The surface this binder covers on L-fucose mutarotase centers on a short helix, where a phenylalanine and a tyrosine lie among charged side chains. Neighboring stretches of the chain add prolines and an isoleucine, giving a patch that is part greasy and part polar.

The target sequence is: MLKGIHPAISPELLKVLAEMGHGDELVLSDAHFPAHSIHSKVIRADGIGVATLLEGISALFEFDQYVEAPLAMMQAVPGDTLDPSVEERYLAAIKKVNGSTPKVERVERFAFYDRAKTAYAVVITGELAKYGNIIIKKGVTPVK

The starting design is a helical minibinder of 63 residues: GSAFEREMYEKFAEHYSREELQRMYRAFLRNRRDRFFRKMFSSPYYRVLIRYLRRLHRRGYIS

All structures and outcomes here are computed predictions, and real binding may differ. Each trial applies mutations to the running best and is compared with it.

Trial 1 is Tyr16Ser/Phe37Tyr. The binder's Tyr16, in a loop, rests against target Pro78 and Glu108, while Phe37, in helix 3, lies on target Tyr113 and Asp114. If the binder is given this pair, it will likely bind far worse. No reliable bound position emerges. Serine may leave a gap, or the added hydroxyl at 37 may be awkward to bury.

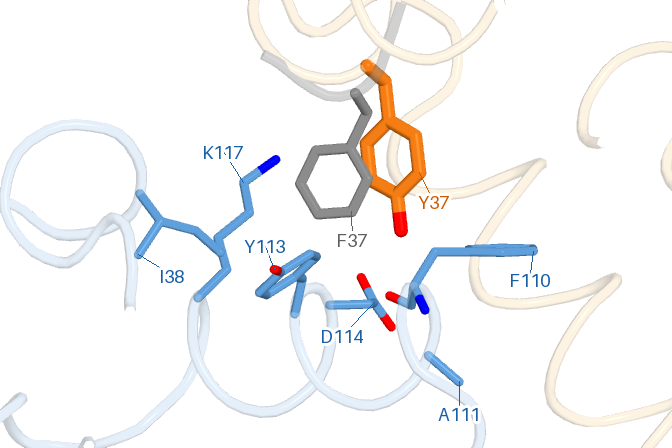
Phe37Tyr laid onto the earlier design's pose, with the old side chain in gray, the new one in orange, and target residues including Tyr113 and Asp114 in blue. Only one of the repeated predictions is pictured each time, with dashes for its possible hydrogen bonds; the discussion ignores those that don't recur across predictions.

Trial 2, Arg23Asn/Phe37Ile, replaces that same phenylalanine along with a helix 2 arginine that grazes target Glu105 and Arg106. Carrying these mutations, the binder is expected to attach less firmly. Its placement is uncertain, but branched isoleucine may be a poor substitute for a flat ring against target Tyr113.

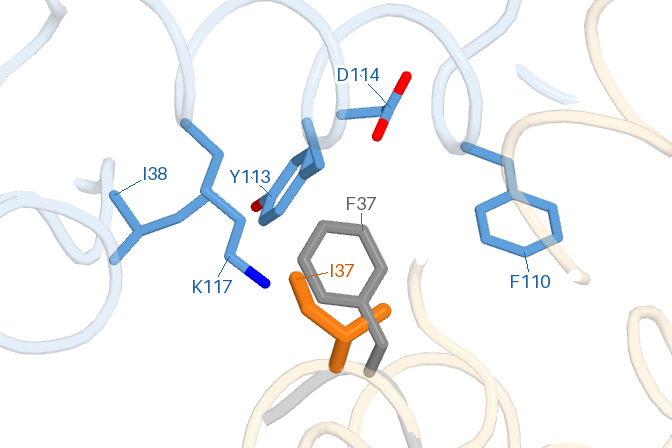
Phe37Ile beside target Ile38, Phe110, Tyr113, Asp114 and Lys117.

Trial 3, Tyr16Thr/Ala27Tyr, changes the loop tyrosine by target Pro78 and Glu108, and a helix 2 alanine that sits against target Phe110 and Asp114. For this binder, the pair is predicted to hinder binding greatly. The complex cannot be modelled with confidence. A tyrosine may simply not fit where a methyl group was.

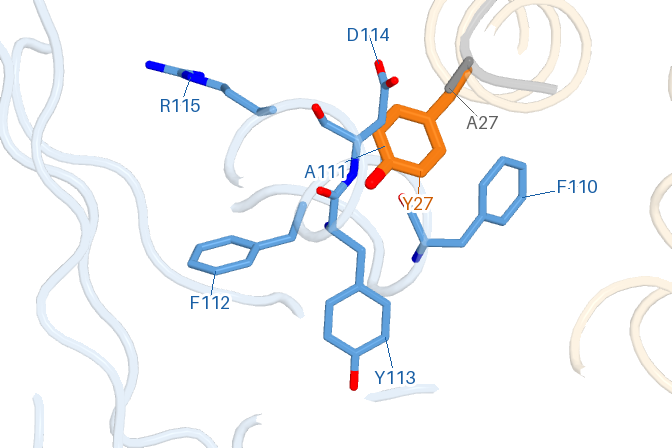
Ala27Tyr laid onto the earlier design's pose, near target Phe110, Ala111 and Asp114.

Trial 4 is Met24Tyr/Ile50Met. Met24, in helix 2, leans on target Glu108 and Phe110, while Ile50, in helix 4, has no lasting contact with the target. Given these mutations, the binder will likely bind far worse. It finds no convincing position, perhaps because a rigid ring cannot follow methionine's flexible path.

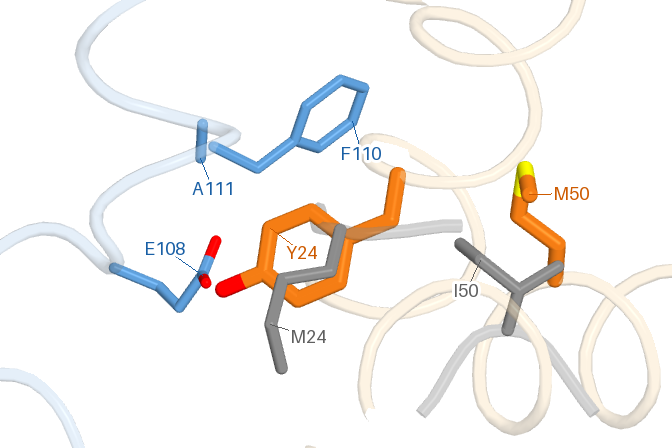
Met24Tyr/Ile50Met, with target Glu108, Phe110 and Ala111.

Trial 5, Glu10Arg/Phe28Tyr, alters a helix 1 glutamate outside the interface and a helix 2 ring that touches target Phe110. Carrying both, the binder is expected to attach about as firmly, so the starting design remains the running best. Tyr28 still meets Phe110 and Arg10 finds no partner, suggesting that the extra hydroxyl is tolerated but adds little.

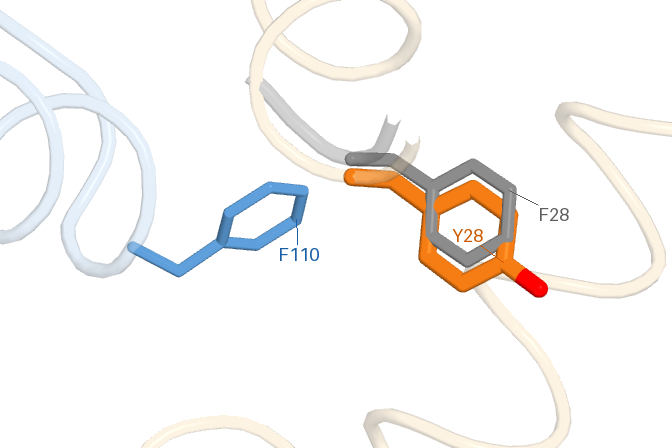
Phe28Tyr next to target Phe110.

Trial 6 is Met24Leu/Met40Ala. Met24 contacts target Glu108 and Phe110, and Met40, in helix 3, contacts target Phe110 and Tyr113. For this binder, the pair is predicted to help binding greatly, and it becomes the running best.

Leu24 keeps the Glu108 contact, while Ala40 only brushes target Arg109. Binder Tyr16 loses target Pro78, but binder Phe37 now reaches target Ile38 and Lys117, and binder Phe41 reaches Arg109. Trimming the long methionines plausibly lets these rings settle closer, though neither mutation can be credited alone.

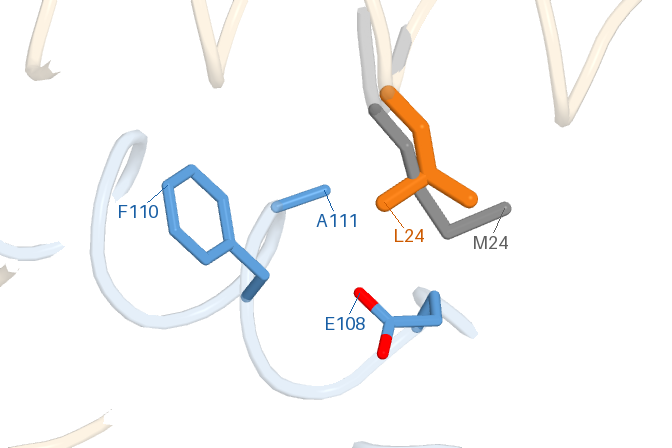
Met24Leu beside target Glu108, Phe110 and Ala111.

Trial 7, Leu24Tyr/Ala40Gln, replaces the leucine on target Glu108 and the alanine near target Arg109. If the binder is given these, it will likely bind far worse. There is no dependable structure to inspect, but both side chains grow, which fits the idea that space here is limited.

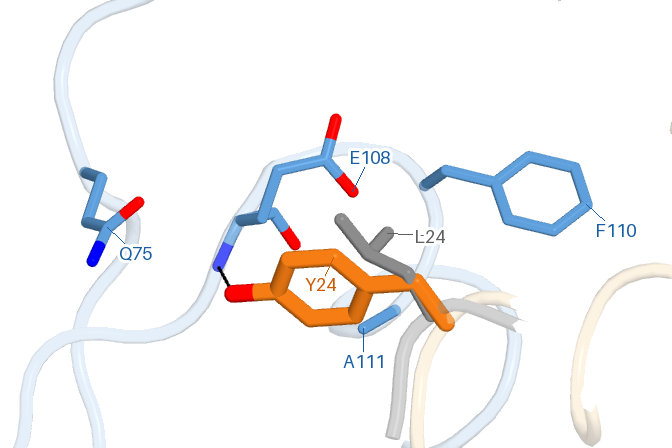
Leu24Tyr with target Gln75, Glu108, Phe110 and Ala111.

Trial 8 is Glu20His/Ala27Tyr, both in helix 2. Glu20 hydrogen-bonds to target Gln75, and Ala27 lies against target Phe110 and Asp114. Carrying the pair, the binder is expected to attach far less firmly. Its position is unresolved, as it was with the earlier Tyr27. Crowding is a likely cause, possibly compounded by disturbing the hydrogen bond.

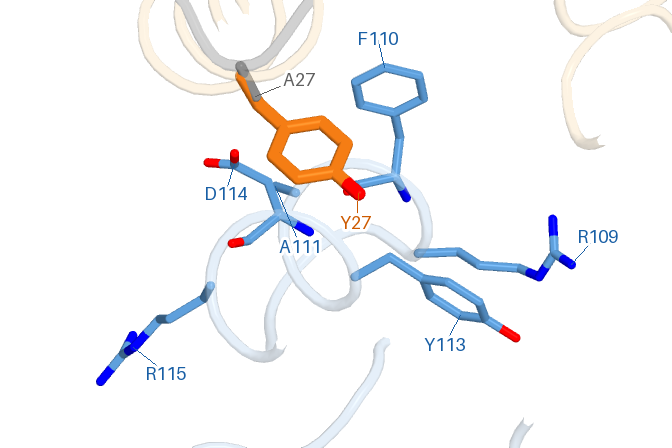
Ala27Tyr laid onto the earlier design's pose, among target Phe110, Ala111, Tyr113 and Asp114.

Trial 9, Leu24His/Tyr45Ile, changes the leucine against target Glu108 and a helix 4 tyrosine resting on target Pro78. For this binder, the combination is predicted to hinder binding severely. No clear arrangement emerges. Histidine puts a polar ring in an aliphatic residue's place, and isoleucine lacks the aromatic face that suits proline, so either could be responsible.

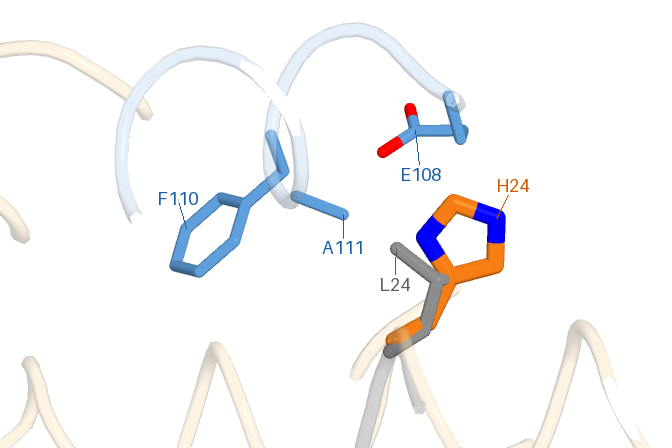
Leu24His laid onto the earlier design's pose, beside target Glu108, Phe110 and Ala111.

Trial 10 is Phe36Tyr/Ala40Leu, both in helix 3. Phe36 covers target Pro34, Ser37, Ile38 and Tyr113, while Ala40 skims target Arg109. With these mutations, the binder will likely bind far worse.

Tyr36 keeps the same neighbors, binder Leu40 and Leu24 both reach target Phe110, and binder His15 gains a hydrogen bond to target Gln75. Yet binder Phe41 loses Arg109 and Tyr113. The bulk at 40 may displace that ring, or the hydroxyl at 36 may be costly to bury.

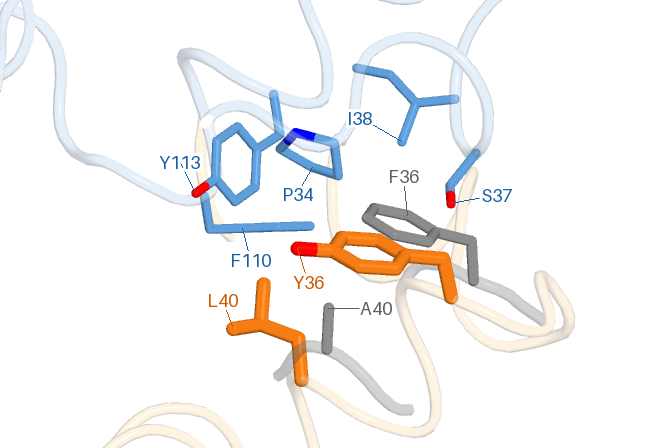
Phe36Tyr/Ala40Leu with target Pro34, Ser37, Ile38, Phe110 and Tyr113.

Trial 11, Ala27Leu/Asn31Lys, alters the alanine facing target Phe110 and Asp114 and, one turn along, an asparagine that hydrogen-bonds to target Asp114 and Lys117. Carrying both, the binder is expected to attach far less firmly. It cannot be placed reliably. Leucine may be too large, while lysine cannot accept a hydrogen bond as asparagine does and may repel Lys117.

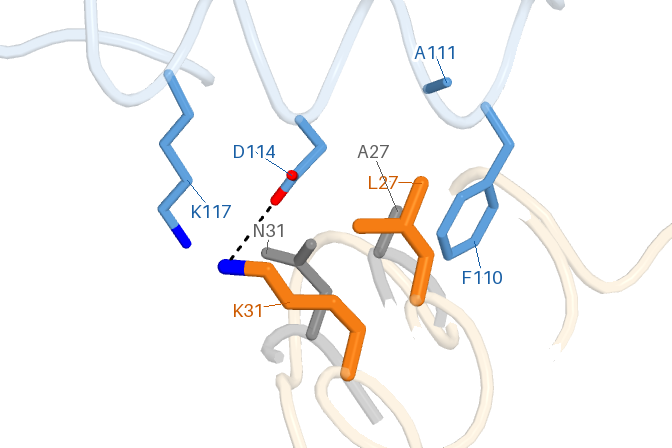
Ala27Leu/Asn31Lys opposite target Phe110, Ala111, Asp114 and Lys117.

Trial 12, Leu24Met/Arg59Glu, restores methionine beside target Glu108 and reverses a helix 4 charge with no steady target partner. For this binder, the pair is predicted to hinder binding. Met24 still touches Glu108 and Glu59 stays off the target, so the contacts do not explain the drop. Leucine's lower flexibility may be an advantage, though the charge reversal could matter too.

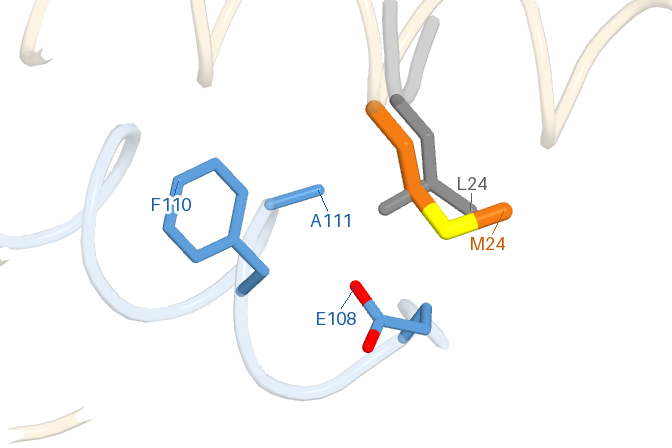
Leu24Met near target Glu108, Phe110 and Ala111.

Trial 13 is Gly1Pro/Ala27Ile. Gly1 is the binder's free tip, whereas Ala27 meets target Phe110 and Asp114. If the binder is given this pair, it will likely bind far worse. Pro1 stays clear of the target, and Ile27 adds a contact with target Ala111. Binder Leu24 gains Phe110, but binder Phe37 loses target Ile38, suggesting that the extra bulk shifts how the binder sits.

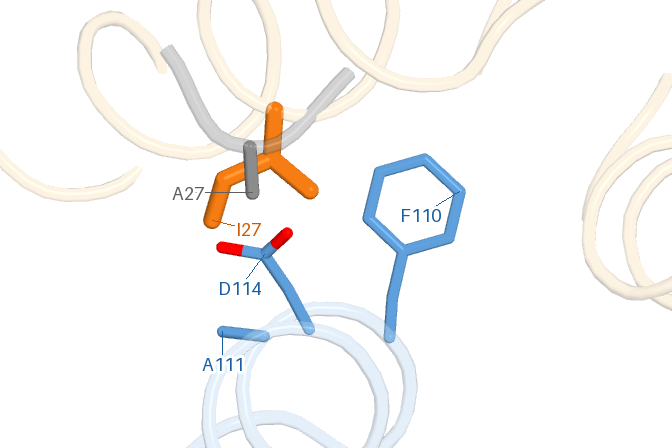
Ala27Ile against target Phe110, Ala111 and Asp114.

Trial 14, Glu19Arg/Phe28Val, changes a helix 2 glutamate with no regular target contact and the ring that touches target Phe110. Carrying these, the binder is expected to attach more firmly, and this becomes the running best. Val28 retains Phe110, and binder Leu24 now reaches it too. The smaller valine may let the target's ring nestle between them. Arg19 finds no partner, although a longer-range charge effect is possible.

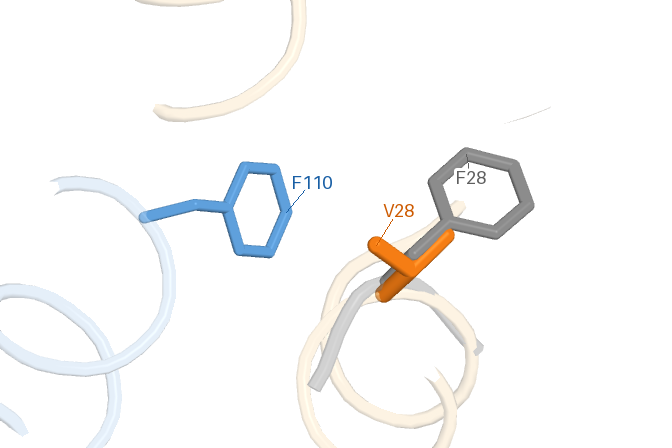
Phe28Val next to target Phe110.

Trial 15, Ala27Ile/Ser43Glu, replaces the alanine on target Phe110 and Asp114 and a loop serine that makes no consistent contact. For this binder, the pair is predicted to hinder binding greatly.

Glu43 forms a salt bridge with target Arg109, and binder His15 meets target Pro78. However, Ile27 now lies on target Ala111 and Asp114, and binder positions 24, 27 and 31 all lose Phe110. Binder Phe37 also leaves target Ile38. A new salt bridge apparently cannot make up for a disturbed center.

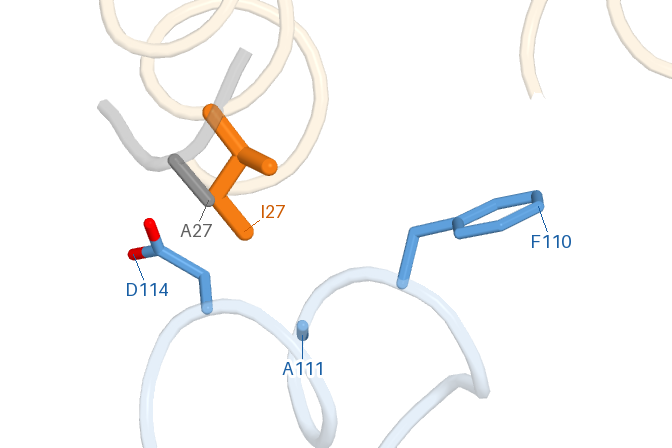
Ala27Ile with target Phe110, Ala111 and Asp114.

Trial 16 is Ala3Pro/Ala27Ile. Ala3 lies outside the interface in helix 1, and Ala27 faces target Phe110 and Asp114. Given both, the binder will likely bind far worse. No trustworthy complex results. Proline can disturb a helix, but Ile27 is the stronger suspect, having fared badly with every accompanying mutation.

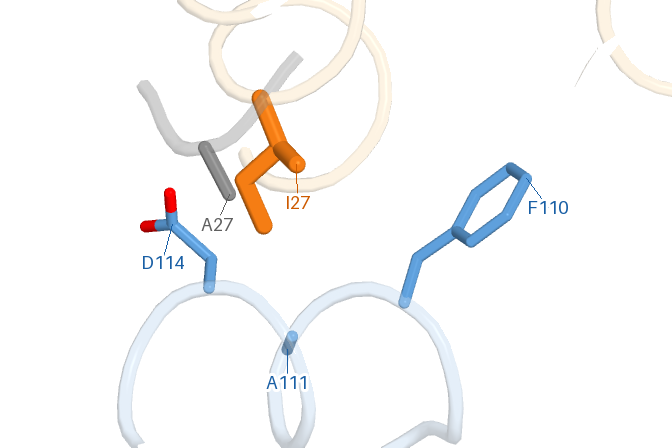
Ala27Ile beside target Phe110, Ala111 and Asp114.

Trial 17 is Arg23Glu/Tyr45Leu. In the running best, Arg23 forms a salt bridge with target Glu105, and Tyr45 rests on target Pro78. Carrying the pair, the binder is expected to attach far less firmly.

Neither new residue holds on to the target. Binder Phe12 and His15 take over Pro78, and His15 hydrogen-bonds to the backbone of target Ala76. Meanwhile binder Phe37 loses target Ile38 and Lys117, and binder Tyr46 loses target Phe110. Repulsion from Glu105 and the missing ring may both contribute.

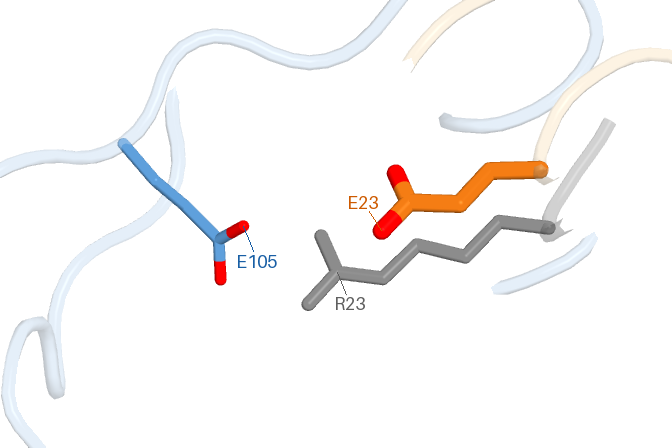
Arg23Glu near target Glu105.

Trial 18, Glu20Val/Phe41Met, replaces the hydrogen-bond partner of target Gln75 and a loop phenylalanine spanning target Arg109, Phe110 and Tyr113. For this binder, the pair is predicted to hinder binding severely.

Val20 only grazes target Gln75 and Glu108, and Met41 keeps just Phe110. Binder His15 gains hydrogen bonds to target Gln75 and Ala76, but binder Asn31 loses Phe110 and binder Phe37 loses target Ile38. Methionine probably cannot cover the ring's footprint, and valine's side chain cannot hydrogen-bond.

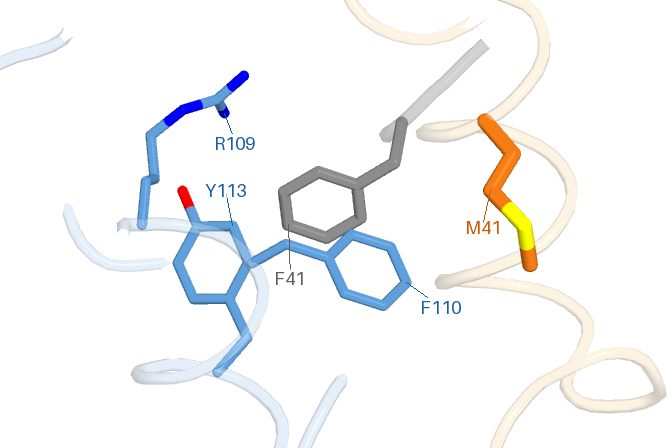
Phe41Met among target Arg109, Phe110 and Tyr113.

The overall best is the design from trial 14, which carries Glu19Arg/Met24Leu/Phe28Val/Met40Ala and is predicted to bind far better than the start, with a confidently modelled interface. Its sequence is: GSAFEREMYEKFAEHYSRRELQRLYRAVLRNRRDRFFRKAFSSPYYRVLIRYLRRLHRRGYIS

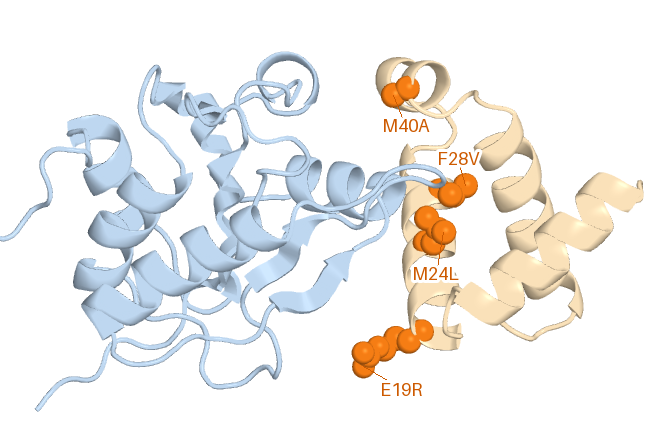
The whole final complex, with the target in pale blue, the binder in pale orange, and side chains that differ from the start as orange spheres.

The predictions favor a binder that surrounds target Phe110 with compact nonpolar side chains: leucine at 24, alanine at 27 and valine at 28, with another alanine at 40 apparently leaving room for neighboring rings. Those rings supply broad coverage. Binder Phe36, Phe37 and Phe41 gather around target Tyr113, Tyr45 lies on target Pro78, and Tyr16 and Tyr46 meet target Glu108.

Around this center, the favored design matches the target's polar groups. Binder Glu20 pairs with target Gln75, Arg23 with Glu105, Arg30 with Asp114 and Asp34 with Lys117, while binder Asn31 hydrogen-bonds to both Asp114 and Lys117.

Because the mutations come in pairs, preferences at single positions remain inferences. The predictions argue most consistently against enlarging position 27, and also against rings at 24, longer side chains at 40, and giving up the aromatics at 16, 37, 41 and 45 or the polar partners at 20, 23 and 31. On this surface, they favor small side chains at the center that let the surrounding rings and polar groups reach the target.